Mutations in a minibinder against a bacterial nuclear transport factor 2 family protein

Target, a bacterial nuclear transport factor 2 family protein: MDRREVWETYASAWKAEAVEDKRALFERALDPAAIYTDPLMQTRSWGELEGYMVQFHQQVPGGHFVTTWFHAHHDRSIARWDMRGADGGKLGEGISYGRYAPDGRLLEMTGFFETPGA

Starting binder: QIFGWLEVVQQIKLKQLVKKKAAKSKDPEEALEKGQKVLKEARKFMARFQKKYANSDDIAAARKDLLDKFSELAAKVEAI

Co-folded model of the target and the binder:
């Protein structure tokens, strides 16, 4: 898989409803030790990330991310994205950094987005 | 943070509503000014909300307070 395909496989896990579907996507896209970081949370395991994604849907039902720009070189990438709700309406936007293992799976996913009211 | 994602989404939605209301207004500058006062009220609420629920485990009460307040603020924006 190229960098974009790995990234989109990972991103689709945010949209997937069933935890077993999220795990199948993790197995394809993530290193077992992948570290996820954003302004709200850091996770250090697939279990922690799965739980955070479940928490995301509890707070934002049908929430998912659509990549609007992507560029990669060597072992890293930048993605711009929109957060969308169940009706496809834009709820927010941000930028994420990705770093990839030699086997092509993601080792780090770091998101940056506004947290108004902070 | 009790509701990281929900807090972000509510504030962004309110900000977007202010922009939409101003764009439709007969006096967009006045509408934006009034909308910015509502956004300031939202920021003040969020500061108090975070303090009120800092040590709370009552998720249902916190969720209700948050959604009720932003519904009230949205109504104020629509009244502009």
């Amino acid at each position: 898989m190229d960098r974009r395909e790995v990234w989109e496989t990972y991103a689709s896990a945010w949209k997937a409803e069933a935890v077993e579907d999220k795990r199948a996507l993790f197995e394809r896209a993530l290193d077992p030790a992948a570290i996820y970081t954003d302004p709200l949370m850091q996770t250090r395991s697939w279990g922690e990330l799965e739980g955070y994604m479940v928490q995301f849907h509890q707070q934002v039902p049908g929430g998912h991310f659509v990549t609007t720009w992507f560029h990669a070189h060597h072992d890293r990438s930048i993605a711009r994205w929109d957060m969308r709700g169940a009706d496809g309406g834009k709820l927010g936007e941000g930028i994420s950094y990705g770093r990839y293992a030699p086997d092509g799976r993601l080792l780090e996913m770091t998101g940056f987005f506004e947290t108004p009211g902070a | 943070q009790i509701f990281g994602w929900l807090e972000v989404v509510q504030q962004i939605k309110l900000k977007q509503l202010v922009k939409k209301k101003a764009a439709k207004s007969k006096d967009p500058e006045e509408a934006l000014e009034k909308g910015q006062k509502v956004l300031k009220e939202a920021r003040k609420f969020m500061a108090r909300f975070q303090k009120k629920y800092a040590n709370s485990d009552d998720i249902a009460a916190a969720r209700k307070d948050l959604l009720d307040k932003f519904s009230e603020l949205a109504a104020k924006v629509e009244a502009i």

All structures and outcomes here are computed predictions rather than measurements, and real binding may differ.

Round 1. The binder's Trp5, in helix 1, nestles among target Trp14, Leu40, Tyr52, Phe56, Gln59, Phe65, Met83 and Phe113, with a hydrogen bond to Tyr52 and a backbone one to Gln59. What does p.Trp5Leu do?

Result: The predicted effect is negative, so the starting design remains the parent. The model cannot place this variant reliably. Leucine probably fills too little of this largely hydrophobic pocket.

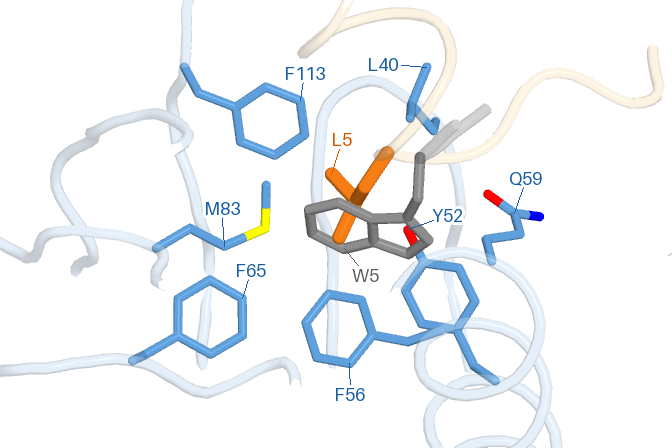
Mutation p.Trp5Leu, old side chain gray and new orange, with target residues including Tyr52, Phe56 and Phe113 in blue. Only one of the repeated predictions is pictured each time, with dashes for its possible hydrogen bonds; a bond that most other predictions lack is treated as absent in the text.

Round 2. Binder Lys15, in helix 1, only grazes target Glu114. How does p.Lys15Met fare?

Result: Predicted binding is about the same, and the parent stays. Met15 meets target Pro116, and binder Arg63 gains a hydrogen bond to the target's Gln59 backbone, without evident benefit.

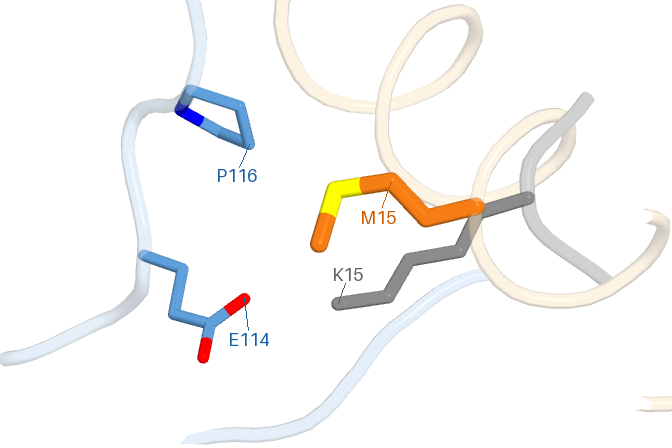
Mutation p.Lys15Met beside target Glu114 and Pro116.

Round 3. The binder's loop residue Phe3 rests against target Gln59, while its Trp5 fills the pocket. What follows from p.Phe3Tyr with p.Trp5Phe?

Result: The pair is computed to be unfavorable and is dropped. Tyr3 makes no lasting contact. Phe5 stays in the pocket but loses target Phe65, Phe113 and the hydrogen bond to Tyr52. Either mutation could be responsible.

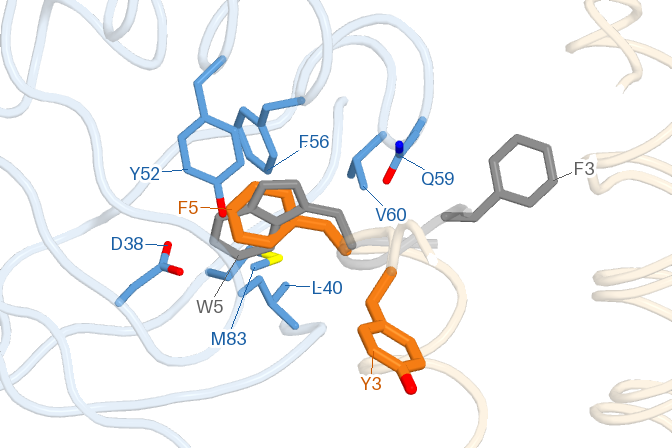
Mutations p.Phe3Tyr and p.Trp5Phe with target Leu40, Tyr52, Phe56 and Gln59.

Round 4. Binder Val8, in helix 1, lightly brushes target Glu114 and Thr115. What happens with p.Val8Lys?

Result: The variant is far less likely to bind, by the model, and is set aside. Its placement is uncertain, but a long, charged side chain may not fit here, even with a glutamate nearby.

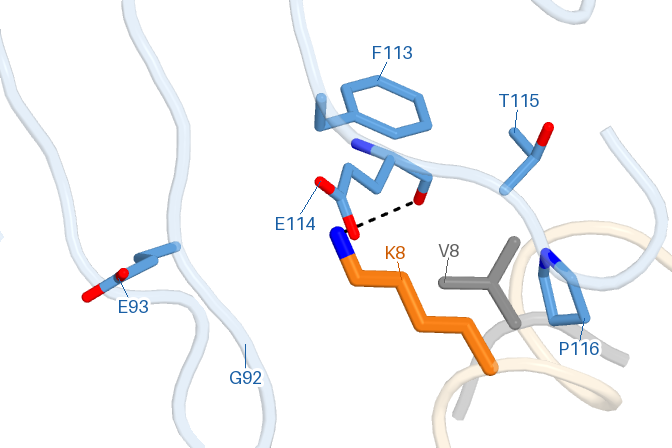
Mutation p.Val8Lys near target Phe113, Glu114 and Thr115.

Round 5. In the binder's helix 1, Val9 leans on target Leu91, which binder Lys13 just reaches. What comes of p.Val9Arg with p.Lys13Glu?

Result: The predicted effect is negative, and the parent stands. No dependable arrangement emerges. Placing charge against a hydrophobic leucine may be costly, though the two mutations cannot be separated.

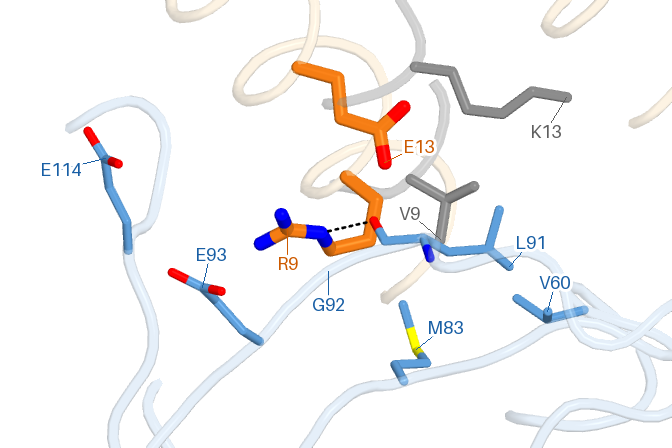
Mutations p.Val9Arg and p.Lys13Glu with target Met83, Leu91 and Glu93.

Round 6. Binder Ile12, in helix 1, lies against target Gly92. Does p.Ile12Val matter?

Result: It is computed to be roughly neutral and is not kept. Val12 touches target Leu91 instead, and contacts around target Pro116 reshuffle. One small aliphatic contact seems to replace another.

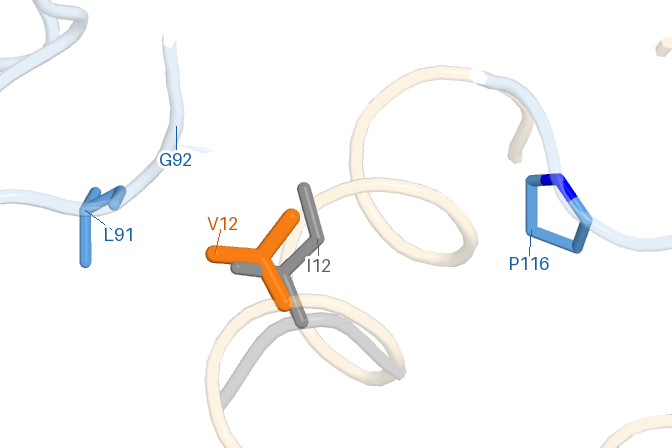
Mutation p.Ile12Val with target Leu91, Gly92 and Pro116.

Round 7. Binder Gln11, in helix 1, touches target Pro116 and hydrogen bonds to the backbone there and at Gly117. What does p.Gln11Met change?

Result: Predicted binding hardly moves, so the parent stays. Met11 keeps the proline contact without the hydrogen bonds, and binder Met46 joins it. Those bonds appear dispensable, or are offset by nonpolar contact.

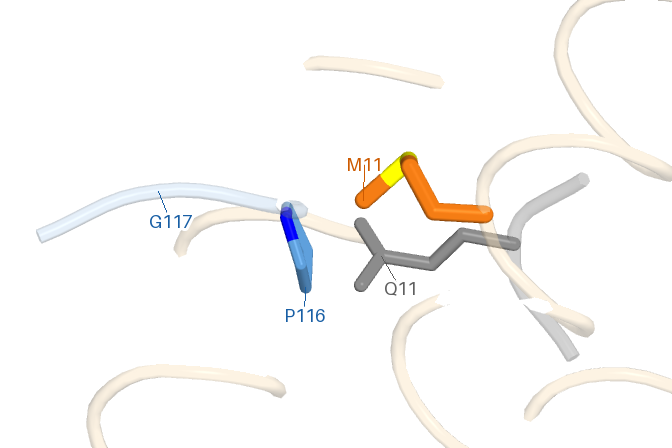
Mutation p.Gln11Met beside target Pro116 and Gly117.

Round 8. Binder Trp5 reaches target Tyr52, Phe56 and their pocket neighbors. How does p.Trp5Gly compare?

Result: It is computed to be strongly unfavorable and is discarded. The model settles on no clear complex. Glycine presumably leaves the pocket empty and may loosen the helix.

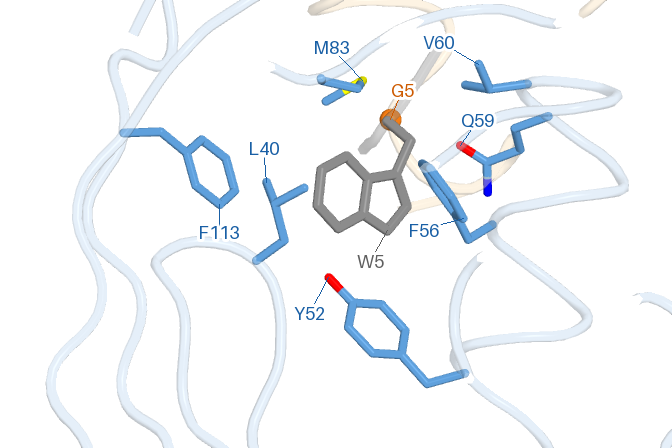
Mutation p.Trp5Gly, laid onto the parent's pose, with target Tyr52, Phe56 and Met83.

Round 9. Binder Ile12 has target Gly92 as its partner. What should we expect from p.Ile12Tyr?

Result: This variant is far more likely to bind, by the model, and becomes the parent. Tyr12 spans target Lys90, Leu91, Gly92 and Glu93. At target Pro116, binder Met46 gains contact and binder Gln11 loses its hydrogen bond. Because glycine has no side chain, the target strand plausibly offers a flat bed for a ring.

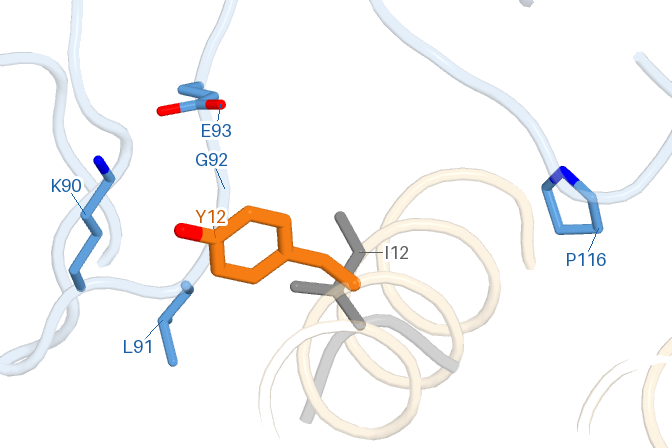
Mutation p.Ile12Tyr with target Lys90, Leu91, Gly92 and Glu93.

Round 10. Binder Trp5 occupies the pocket, and binder Tyr12 covers target Lys90 to Glu93. What about p.Trp5Glu with p.Tyr12Gln?

Result: The predicted effect is strongly negative, and neither is kept. No trustworthy placement is found. Both aromatic contacts are presumably lost, and burying glutamate would be costly, but each mutation's share is unknown.

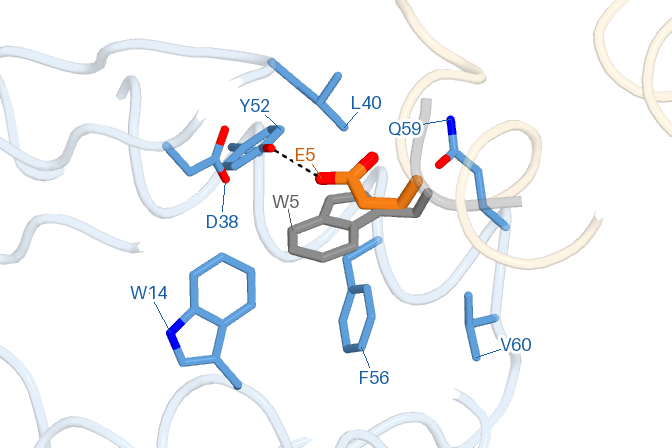
Mutation p.Trp5Glu with target Trp14, Asp38, Tyr52 and Phe56.

Round 11. Binder Trp5 enters the pocket from near the start of helix 1, bonding to target Tyr52 and Gln59. How does p.Trp5Pro do?

Result: By the model, binding is much less likely, and the parent holds. Pro5 touches only target Leu40, Phe56 and Gln59, with neither hydrogen bond. Its ring is probably too short for the pocket, and new contacts from binder Gln1 and Val8 do not compensate.

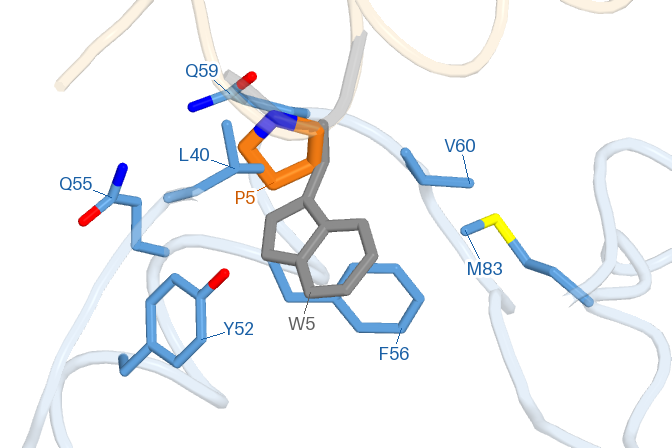
Mutation p.Trp5Pro with target Leu40, Phe56 and Gln59.

Round 12. Binder Trp5 offers the pocket an aromatic surface and target Tyr52 a hydrogen bond. What is the effect of p.Trp5Tyr?

Result: It is computed to be unfavorable and is left behind. Tyr5 hydrogen bonds to target Asp38 and Tyr52 but misses Trp14, Phe65 and Phe113. Filling the pocket seems to count for more than an added polar bond.

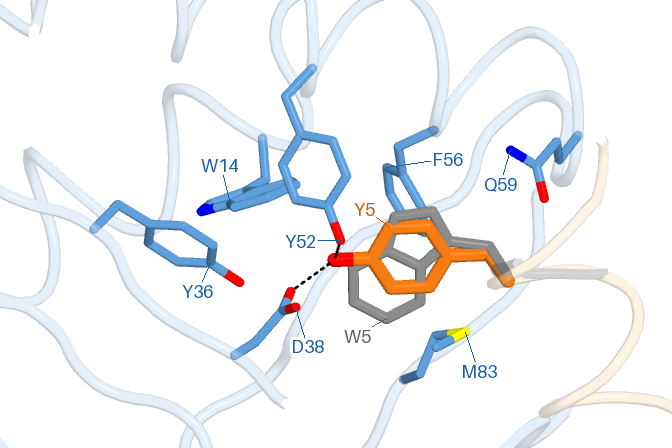
Mutation p.Trp5Tyr with target Trp14, Asp38 and Tyr52.

Round 13. In this parent, binder Val9 sits against target Met83 and Leu91. Where does p.Val9Trp lead?

Result: The variant is less likely to bind, by the model, and the parent stays. Trp9 keeps target Leu91 but trades Met83 for Val60, suggesting that the bulky ring cannot settle where valine does.

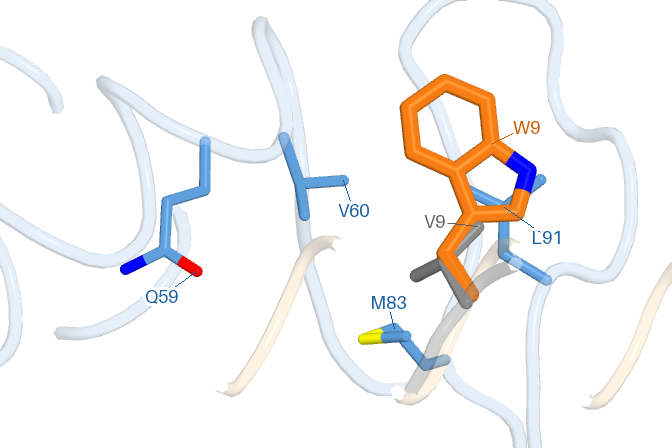
Mutation p.Val9Trp with target Val60, Met83 and Leu91.

Round 14. Binder Phe3 contacts target Gln59, and binder Gln11 contacts target Pro116. What do p.Phe3Leu and p.Gln11Trp do together?

Result: The predicted effect is positive, and both enter the parent. Each position keeps its partner, while binder Val8 shifts from target Thr115 to Leu40. Tryptophan may stack well on proline, but neither mutation can be credited alone.

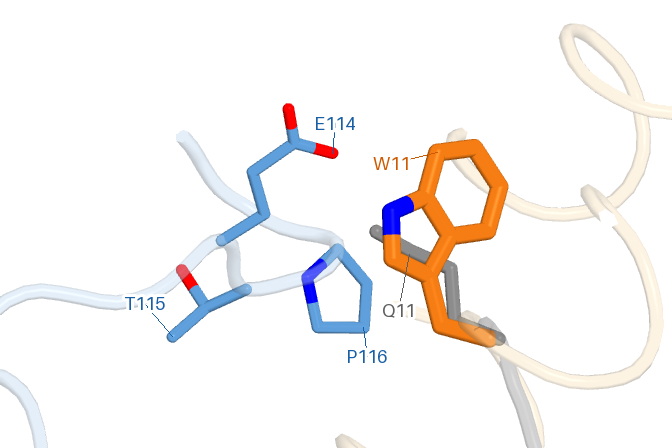
Mutation p.Gln11Trp with target Glu114, Thr115 and Pro116.

Round 15. Binder Met46, in helix 2, rests on target Pro116. How does p.Met46Ala turn out?

Result: It is computed to be favorable and is carried forward. Ala46 still touches that proline, now joined by binder Glu7 and Arg43, and binder Trp11 reaches target Glu114. Binder Ile2 loses a backbone hydrogen bond to target Gln59. The smaller side chain may let the target loop settle closer.

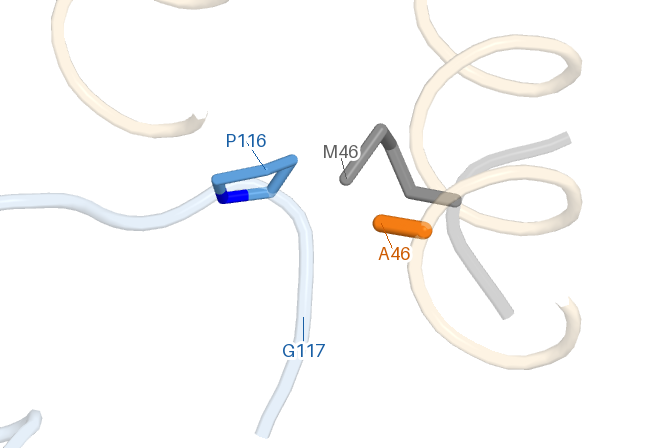
Mutation p.Met46Ala beside target Pro116 and Gly117.

Round 16. Binder Gln10, in helix 1, has no consistent target partner. What does p.Gln10Lys bring?

Result: The predicted effect is about neutral, leaving the parent in place. Lys10 finds no partner either, which probably explains the outcome, although contacts shift elsewhere.

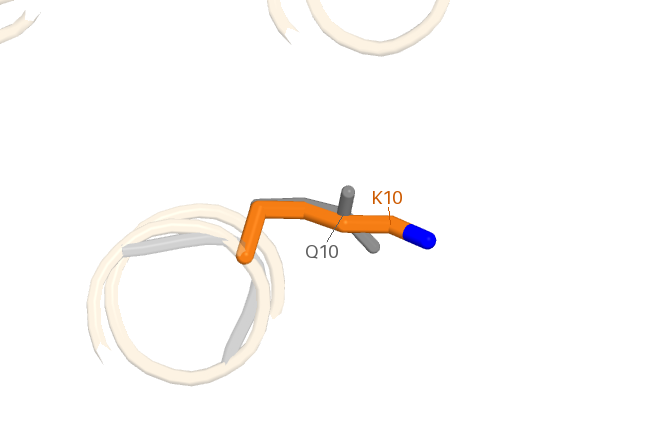
Mutation p.Gln10Lys, with no target residue near enough to draw.

Round 17. Binder Leu3 touches target Gln59, and binder Trp11 lies along target Glu114, Thr115 and Pro116. What happens with p.Leu3Phe and p.Trp11Gln?

Result: Restoring these starting residues is computed to be unfavorable, so the parent stays. Phe3 keeps its partner, but Gln11 only skims target Pro116. Binder Tyr12, Arg43 and Arg63 also lose contacts. Reduced coverage of the target loop is a plausible cause, though the mutations again come paired.

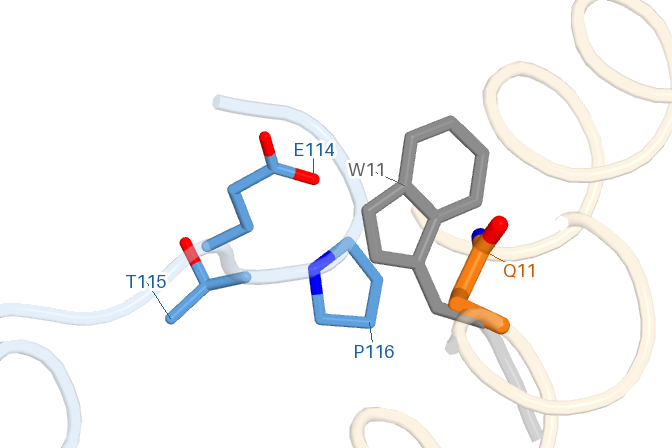
Mutation p.Trp11Gln with target Glu114, Thr115 and Pro116.

Round 18. Binder Tyr12 stretches across target Lys90 to Glu93. What does removing its hydroxyl with p.Tyr12Phe do?

Result: The variant is about as likely to bind, by the model, and tyrosine stays. Phe12 covers the same residues, suggesting that the ring does the work.

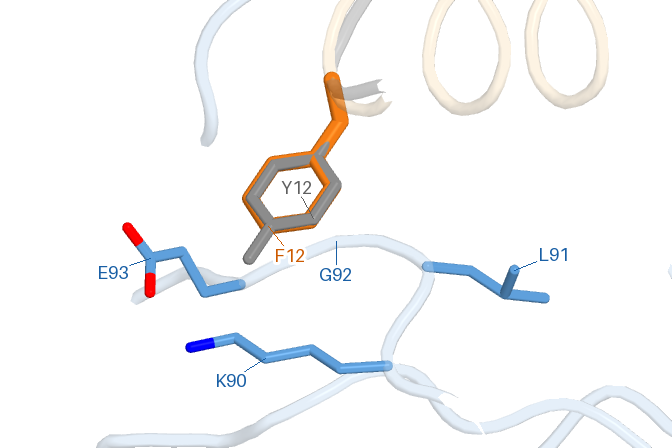
Mutation p.Tyr12Phe with target Lys90, Leu91, Gly92 and Glu93.

The best design overall comes from round 15 and carries p.Phe3Leu, p.Gln11Trp, p.Ile12Tyr and p.Met46Ala. Its interface is confidently modelled, and it is predicted to be far more likely to bind than the start.

Final binder: QILGWLEVVQWYKLKQLVKKKAAKSKDPEEALEKGQKVLKEARKFAARFQKKYANSDDIAAARKDLLDKFSELAAKVEAI

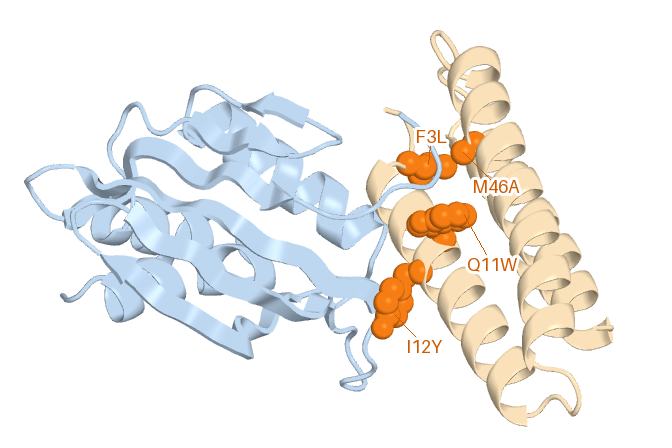
The whole final complex, target pale blue and binder pale orange, with side chains that differ from the start as orange spheres.

What, then, does this target want? The predictions favor two aromatic anchors on the binder's helix 1. One is tryptophan at position 5, filling the pocket around target Tyr52 and Phe56, with the nearby binder backbone bonding to target Gln59. The other is tyrosine or phenylalanine at position 12, lying over target Gly92. Between them, valines at binder positions 8 and 9 suit target Leu40, Phe113, Met83 and Leu91. Around target Pro116, the model prefers a small alanine at binder position 46 and tryptophan at 11, the latter supported only together with leucine at 3. Binder positions 10 and 15 tolerate the mutations tried.

The predictions disfavor every replacement tried for binder Trp5, even aromatic ones, along with lysine at position 8, tryptophan at 9, and arginine at 9 paired with glutamate at 13.